Biochemist: How does an antibody grip a mostly helical patch where alanines offer little to hold and the charged side chains prefer water? That is the problem posed by this ribbon-helix-helix domain-containing protein from Halomonadaceae.

The target sequence is: MSKVGDQLRHEIQESQGKASKGDKRVPVEVSPEIHAALKALAARQGTSMRALALEGLAHVFDKYEH

The starting antibody Fv is: VH: QVQLQESGPGLVKPSETLSLTCTVSGGSITDLDVEWGWIRQPPGKGLEWIGSILSIGLAYYNPSLKSRVTISVDTSKNQFSLKMNSMTAADTAVYYCARGVIGDDEDDDDYQIIYIDYWGQGTLVTVSS VL: QSALTQPPSVSGAPGQRVAISCTGSSANIGAGTPVHWYQQLPRTAPKLLIYGGSNRASGVPDRFSGSQSGTSASLVITGLQPEDEADYFCQSVDISDGADVFGTGTKVTVL

Structure prediction before any mutation:
Amino acid sequence: MSKVGDQLRHEIQESQGKASKGDKRVPVEVSPEIHAALKALAARQGTSMRALALEGLAHVFDKYEH
Amino acid sequence: QVQLQESGPGLVKPSETLSLTCTVSGGSITDLDVEWGWIRQPPGKGLEWIGSILSIGLAYYNPSLKSRVTISVDTSKNQFSLKMNSMTAADTAVYYCARGVIGDDEDDDDYQIIYIDYWGQGTLVTVSS
Amino acid sequence: QSALTQPPSVSGAPGQRVAISCTGSSANIGAGTPVHWYQQLPRTAPKLLIYGGSNRASGVPDRFSGSQSGTSASLVITGLQPEDEADYFCQSVDISDGADVFGTGTKVTVL
């Protein structure tokens, strides 16, 4: 949908859920309980917490770039 | 040191609701990076996952059973439970409660895995008129 | 309704090697989700044997090993002992619905 969202979706696919050299960090603190829930979701989707976070960011850009 | 004990009726009539409780001892149901699950095994047959729940109430269910299953947590009692509606003879099985570890994949620590590290002793539930 | 496929039984004499296959699909083992293995001794609950494809649980002898490739996994028991006579189940996750899926189970008989 959004241009930035499309770039993020492409990055997830190309990186297979892994960070690359030169990536920047966006530090986000969550409660231990939310962190465990994200881990469980990643395990059941066969993906990484990073990939799920990037998917969420793509949704945010889709929502606000219009 | 974590121990799991199933409790509930061993006999359920057809069309009635099964209610089972699992009591956790030697650990807390609110421990981080674990989930609490129910698995069943019909006599002489294999294992079937019913569902799992995190202490915050987030649950995952076997899609073939989801319409009639509810799993819940009572943190004040250190327990979690299973309700299964509309029981039939095909539901006769040993029911196990279990603890699943939510961990990192040792080959690739960016990925997560879930495996069961503790099982209850199991309780036979017979569905009969 | 999907289960991972295992042979119903395998057998071997003491000291021999047996292998148990676990075959899934592109939605589970073929998606790269790790396979776990459980041993169920007669009239007891299952217990964890192998997790994450190849890691032995605490106290499991090194004659048990696991591997996976493609849509399949394998549990190998070398130096077969009488106490290894049990049912063995593989397990993975199906990423299409996030559900745990168990194998059909294999009875190991020690001759």

Structural biologist: Every structure here, and every gain, loss or tie, is a computational estimate rather than a measurement. HC and LC mark the antibody's heavy and light chains, each numbered sequentially, and unprefixed residues in contacts are the target's. Initially, the HC loops cover Ala37, Ala40 and Ala43, while HC Glu35 and LC Asp100 form salt bridges with Arg44.

Biochemist: How does the mutant with HC leucine 58 to alanine and LC glycine 98 to aspartate compare with the starting design?

Structural biologist: Its predicted binding falls far short. HC Leu58 in CDR-H2 grazed Ala37, and LC Gly98 in CDR-L3 hydrogen-bonded to Arg44 through its backbone. The mutant has no reliable modelled placement, so I can't say which edit is responsible.

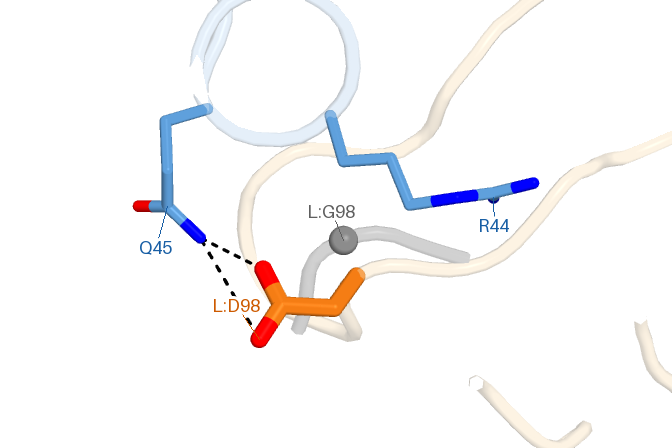
LC glycine 98 to aspartate is shown near Arg44 and Gln45, with the old residue gray, the new one orange and the target blue. In every panel, a dashed line is a polar contact in that particular model; some don't hold up in repeat predictions, and the text doesn't count them.

Biochemist: Which way does affinity move with HC leucine 54 to lysine and HC isoleucine 56 to tyrosine?

Structural biologist: Sharply downward, in the prediction. These CDR-H2 positions lay against the helix, HC Leu54 on Ala37 and Ala40, HC Ile56 on Glu33. Burying a charge against alanines could be costly, but again the binding geometry is too uncertain to tell.

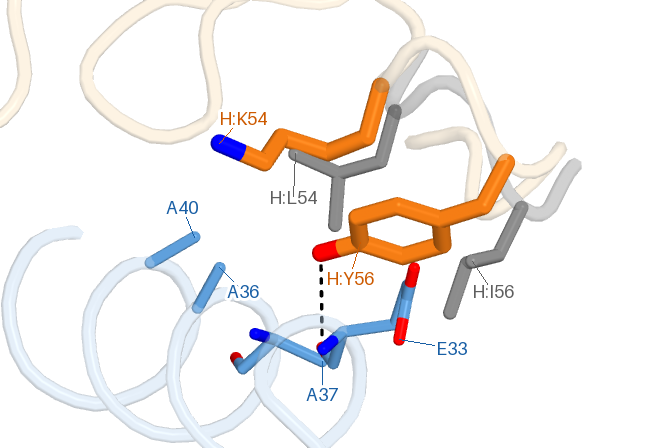
HC leucine 54 to lysine and isoleucine 56 to tyrosine are shown with Glu33, Ala36, Ala37 and Ala40.

Biochemist: Does HC glutamine 112 to tyrosine leave binding unchanged?

Structural biologist: No, predicted binding goes up. In CDR-H3, the glutamine touched Lys39, Ala42 and Ala43. Tyrosine gives up Ala42 but reaches Met49, and its broad ring probably suits these methyl groups and long aliphatic chains. This becomes the best design so far.

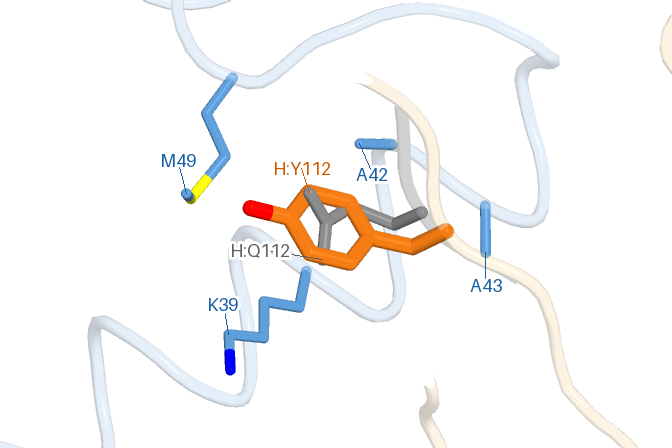
HC glutamine 112 to tyrosine is shown with Lys39, Ala42, Ala43 and Met49.

Biochemist: Where does HC tyrosine 111 to asparagine, with LC glycine 98 to leucine, stand against that design?

Structural biologist: Behind it, as modelled. HC Tyr111 hydrogen-bonded to the Gln16 backbone and rested on Gly46 and Thr47, whereas asparagine makes no lasting contact. LC Leu98 keeps the backbone bond and adds packing on Arg44 and Gln45. The lost CDR-H3 contacts may outweigh that addition.

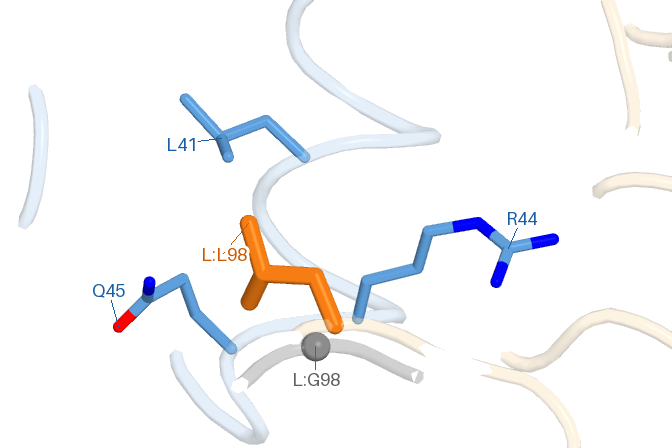
LC glycine 98 to leucine is shown with Leu41, Arg44 and Gln45.

Biochemist: Do HC leucine 54 to phenylalanine and HC aspartate 110 to tyrosine weaken the interaction?

Structural biologist: Yes, greatly, by prediction. HC Phe54 keeps Ala37 but trades Ala40 for Ala36. HC Tyr110 replaces a salt bridge to Lys18 with packing on Lys18 and Ala19 and a hydrogen bond to the Ala19 backbone. Either the shifted helix contact or the lost charge pair could be at fault.

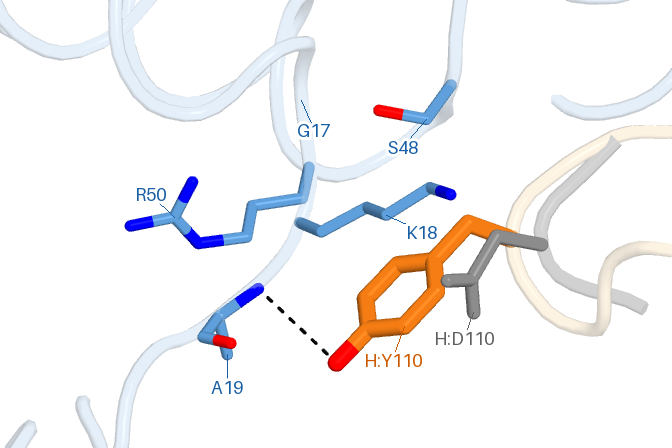
HC aspartate 110 to tyrosine is shown with Lys18, Ala19 and Ser48.

Biochemist: Does HC serine 52 to asparagine improve complementarity?

Structural biologist: No, computed binding is about the same. Both small polar side chains only brush Arg44 from CDR-H2, so the serine stays.

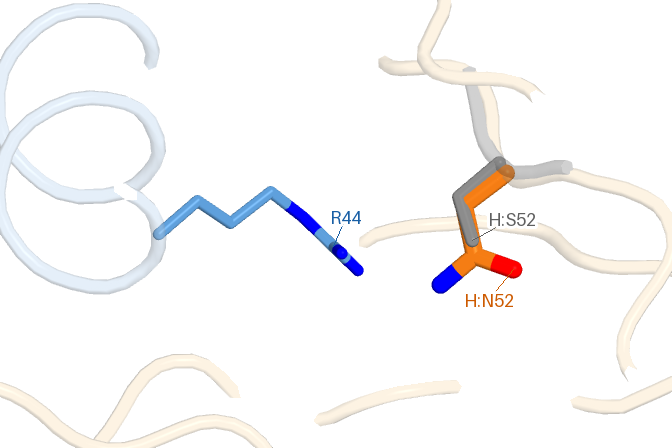
HC serine 52 to asparagine is shown beside Arg44.

Biochemist: How does HC leucine 54 to valine, with LC isoleucine 95 to glutamate, compare with the best design so far?

Structural biologist: It is predicted to fall short. The shorter valine hardly reaches Ala37 and Ala40, and LC Glu95 lies against Gly46 instead of Gln45. HC Ile56 and HC Leu58 settle onto Ala37, but HC Ile114 loses Ala40, so poorer coverage of that alanine may contribute.

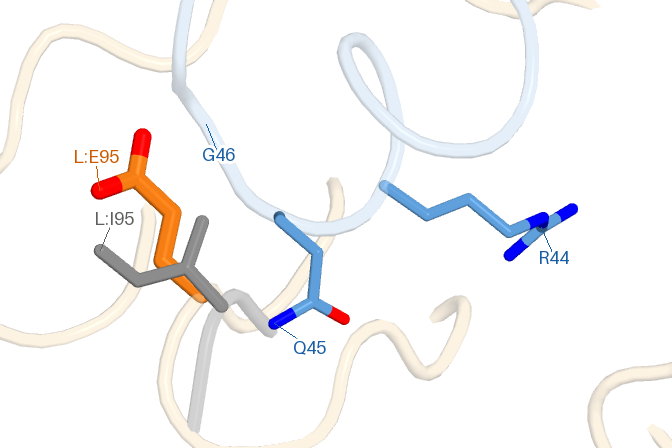
LC isoleucine 95 to glutamate is shown with Arg44, Gln45 and Gly46.

Biochemist: Which way does affinity go with HC glutamate 106 to proline and LC asparagine 55 to serine?

Structural biologist: Upward, in the model. Neither position, in CDR-H3 and CDR-L2 respectively, holds the target before or after, and the only addition is HC Asp33 packing on Lys39. Proline might stiffen its loop, but the contacts don't really explain the gain. Both edits carry forward.

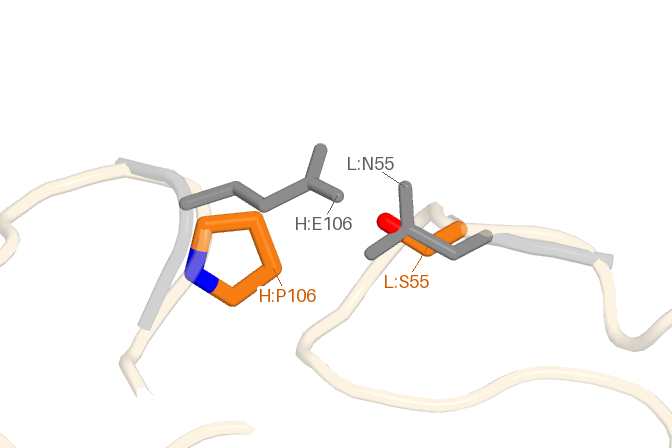
HC glutamate 106 to proline and LC asparagine 55 to serine are shown, with no target residue near enough to draw.

Biochemist: Is binding unchanged by HC isoleucine 113 to proline with LC glycine 98 to phenylalanine?

Structural biologist: No, it is expected to drop steeply. LC Phe98 keeps the backbone bond and packs on Arg44 and Gln45, while the proline loses a faint contact with Ala43. HC Asp104 gains a salt bridge to Lys39, but HC Tyr111 loses its Gln16 bond and HC Ile114 leaves Ala40. Proline may distort CDR-H3, or the LC loop may need glycine's flexibility.

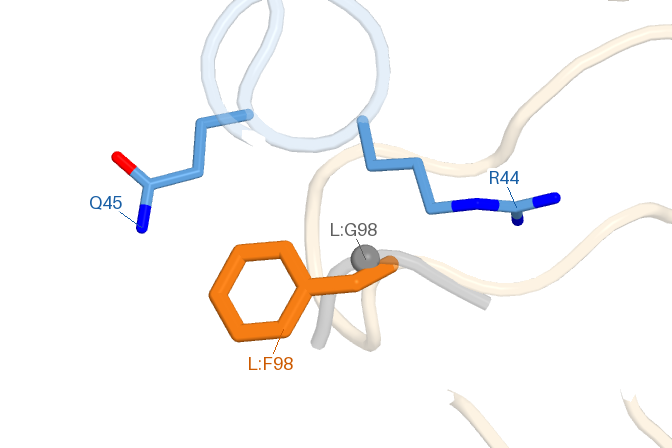
LC glycine 98 to phenylalanine is shown with Arg44 and Gln45.

Biochemist: Where does the mutant with HC leucine 54 to serine and LC aspartate 100 to leucine stand?

Structural biologist: Behind the best design so far, computationally. Serine lets go of Ala37 and Ala40, and LC Leu100 merely skims Arg44 where aspartate formed a salt bridge. A new backbone bond between HC Ile102 and Lys39 apparently cannot offset losing both nonpolar cover and a charge partner.

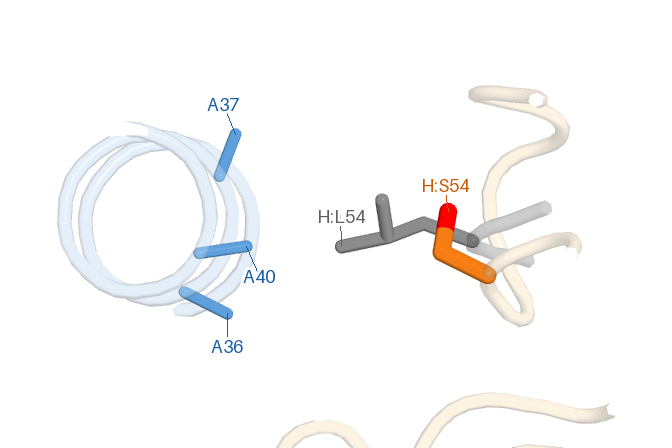
HC leucine 54 to serine is shown with Ala36, Ala37 and Ala40.

Biochemist: Do HC isoleucine 56 to phenylalanine and HC tyrosine 111 to lysine weaken the interaction?

Structural biologist: No, the predicted interaction tightens. HC Phe56 spans Glu33 and Ala37. HC Lys111 still lies along Gly46 and Thr47, but hydrogen-bonds to the backbone of Gly46 instead of Gln16. Helix ends expose carbonyls, which may suit lysine. HC Leu32 gains Ala36 and HC Leu58 gains Ala37, although HC Asp33 loses its Lys39 salt bridge and HC Leu54 leaves Ala40. Both edits are kept, and neither can take sole credit.

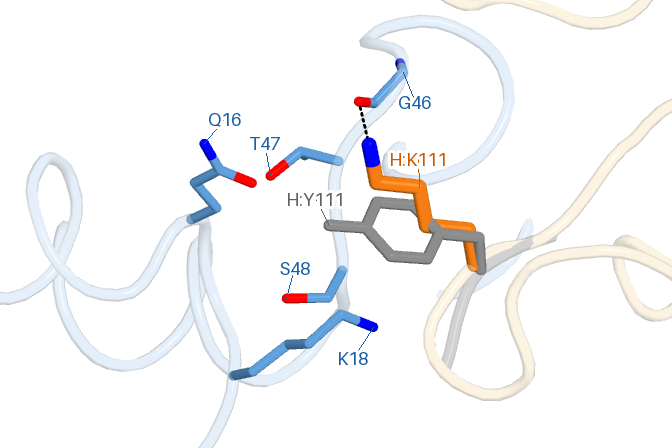
HC tyrosine 111 to lysine is shown with Gln16, Gly46 and Thr47.

Biochemist: Does HC aspartate 108 to serine improve the fit?

Structural biologist: No, modelled binding hardly changes. Its salt bridge to Lys18 disappears, as does the one from HC Asp110, which packs on Lys18 and Ser48 instead. These loop charge pairs seem to contribute little, perhaps because water competes for them. The aspartate stays.

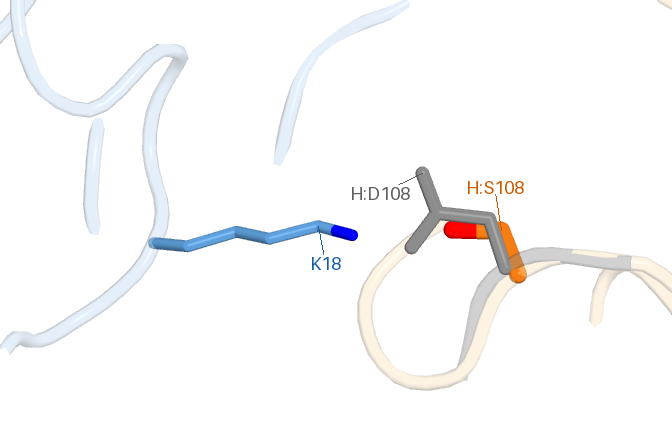
HC aspartate 108 to serine is shown near Lys18.

Biochemist: How does HC tyrosine 60 to phenylalanine, with HC tyrosine 112 to glutamine, compare?

Structural biologist: It falls short in the prediction. HC Phe60 in CDR-H2 keeps Arg44 and adds Ala40, while HC Lys111 loses Thr47. HC Gln112 touches Lys39, Ala43 and Met49 just as tyrosine did, so reaching Met49 may matter less than the ring's broad surface. The missing hydroxyl at HC position 60 could also count.

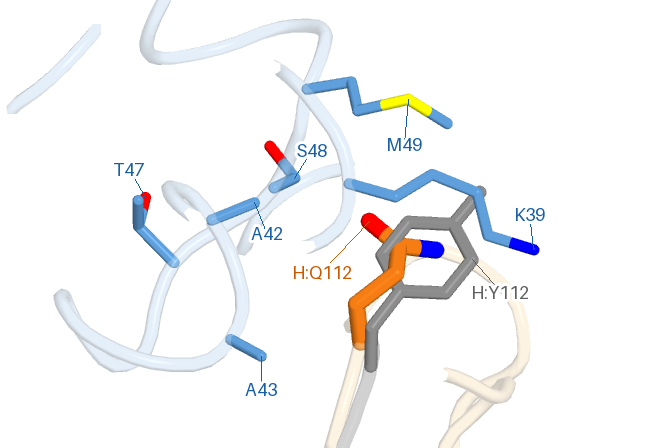
HC tyrosine 112 to glutamine is shown with Lys39, Ala42, Ala43 and Met49.

Biochemist: Which direction does affinity take with HC isoleucine 102 to glutamate?

Structural biologist: Far downward, as computed. This CDR-H3 position still lies on Lys39 and Ala40, but glutamate forms no salt bridge with the lysine. It probably pays to shed water beside a methyl group with little in return. HC Leu32, HC Lys111 and HC Ile114 also lose contact with Ala36, Gly46 and Ala40, respectively.

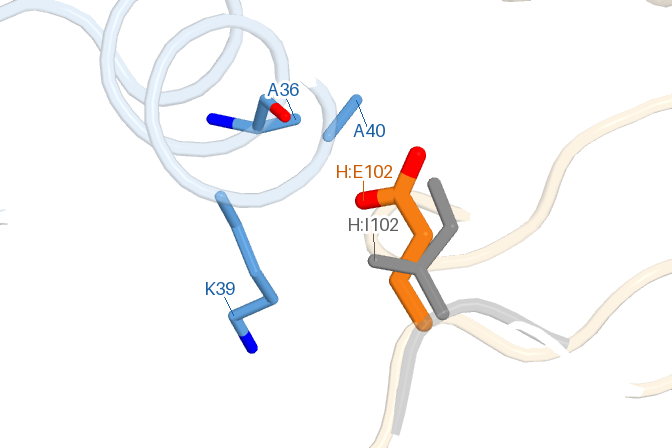
HC isoleucine 102 to glutamate is shown with Ala36, Lys39 and Ala40.

Biochemist: Does HC tyrosine 112 to threonine leave binding unchanged?

Structural biologist: No, predicted binding goes down. Threonine touches Lys39, Ala42 and Ala43 but misses Met49, and HC Lys111 stops packing on Gly46. HC Asp104 gains a salt bridge to Lys39, yet that seemingly cannot replace the ring.

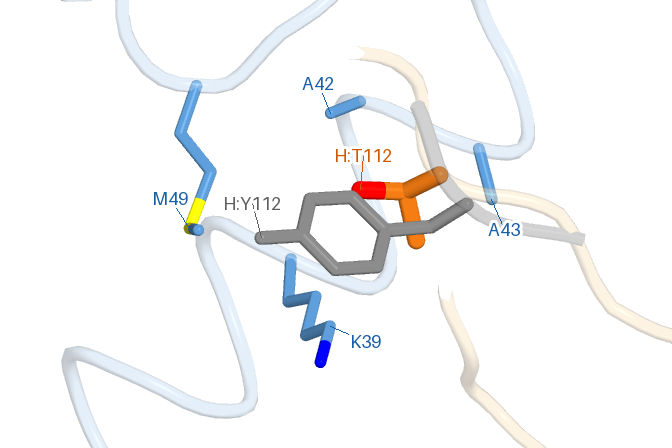
HC tyrosine 112 to threonine is shown with Lys39, Ala42, Ala43 and Met49.

Biochemist: Which design is best overall?

Structural biologist: The one with HC Phe56, HC Pro106, HC Lys111, HC Tyr112 and LC Ser55. It is predicted to bind far better than the start, with moderate confidence in its interface.

Its sequence is: VH: QVQLQESGPGLVKPSETLSLTCTVSGGSITDLDVEWGWIRQPPGKGLEWIGSILSFGLAYYNPSLKSRVTISVDTSKNQFSLKMNSMTAADTAVYYCARGVIGDDPDDDDKYIIYIDYWGQGTLVTVSS VL: QSALTQPPSVSGAPGQRVAISCTGSSANIGAGTPVHWYQQLPRTAPKLLIYGGSSRASGVPDRFSGSQSGTSASLVITGLQPEDEADYFCQSVDISDGADVFGTGTKVTVL

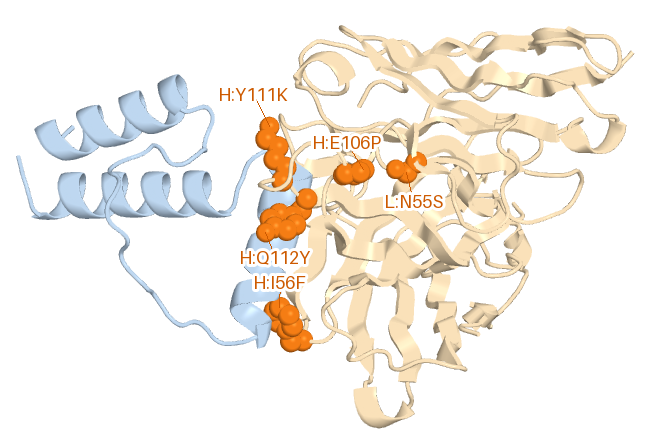
The final complex shows the target in pale blue, the binder in pale orange and the changed side chains as orange spheres.

Biochemist: What does this target want from a binder?

Structural biologist: The predictions favor nonpolar cover along the helix. Single edits support an aromatic ring at HC 112, over Lys39, Ala43 and Met49, and isoleucine rather than an acid at HC 102. HC Leu54, HC Phe56 and HC Ile114 extend that cover, and HC Lys111 bonds to the backbone just past the helix, with phenylalanine and lysine supported only as a pair.

Arg44 is enclosed by the acids HC Glu35 and LC Asp100, the rings of HC Trp49 and HC Tyr60, and the backbone of LC Gly98. The salt bridges to Lys18 look dispensable. Avoid charge against Ala40 and a small side chain at HC 112, and be wary of replacing HC Leu54 or LC Gly98: every such mutant is predicted to bind worse, though each also carries another edit.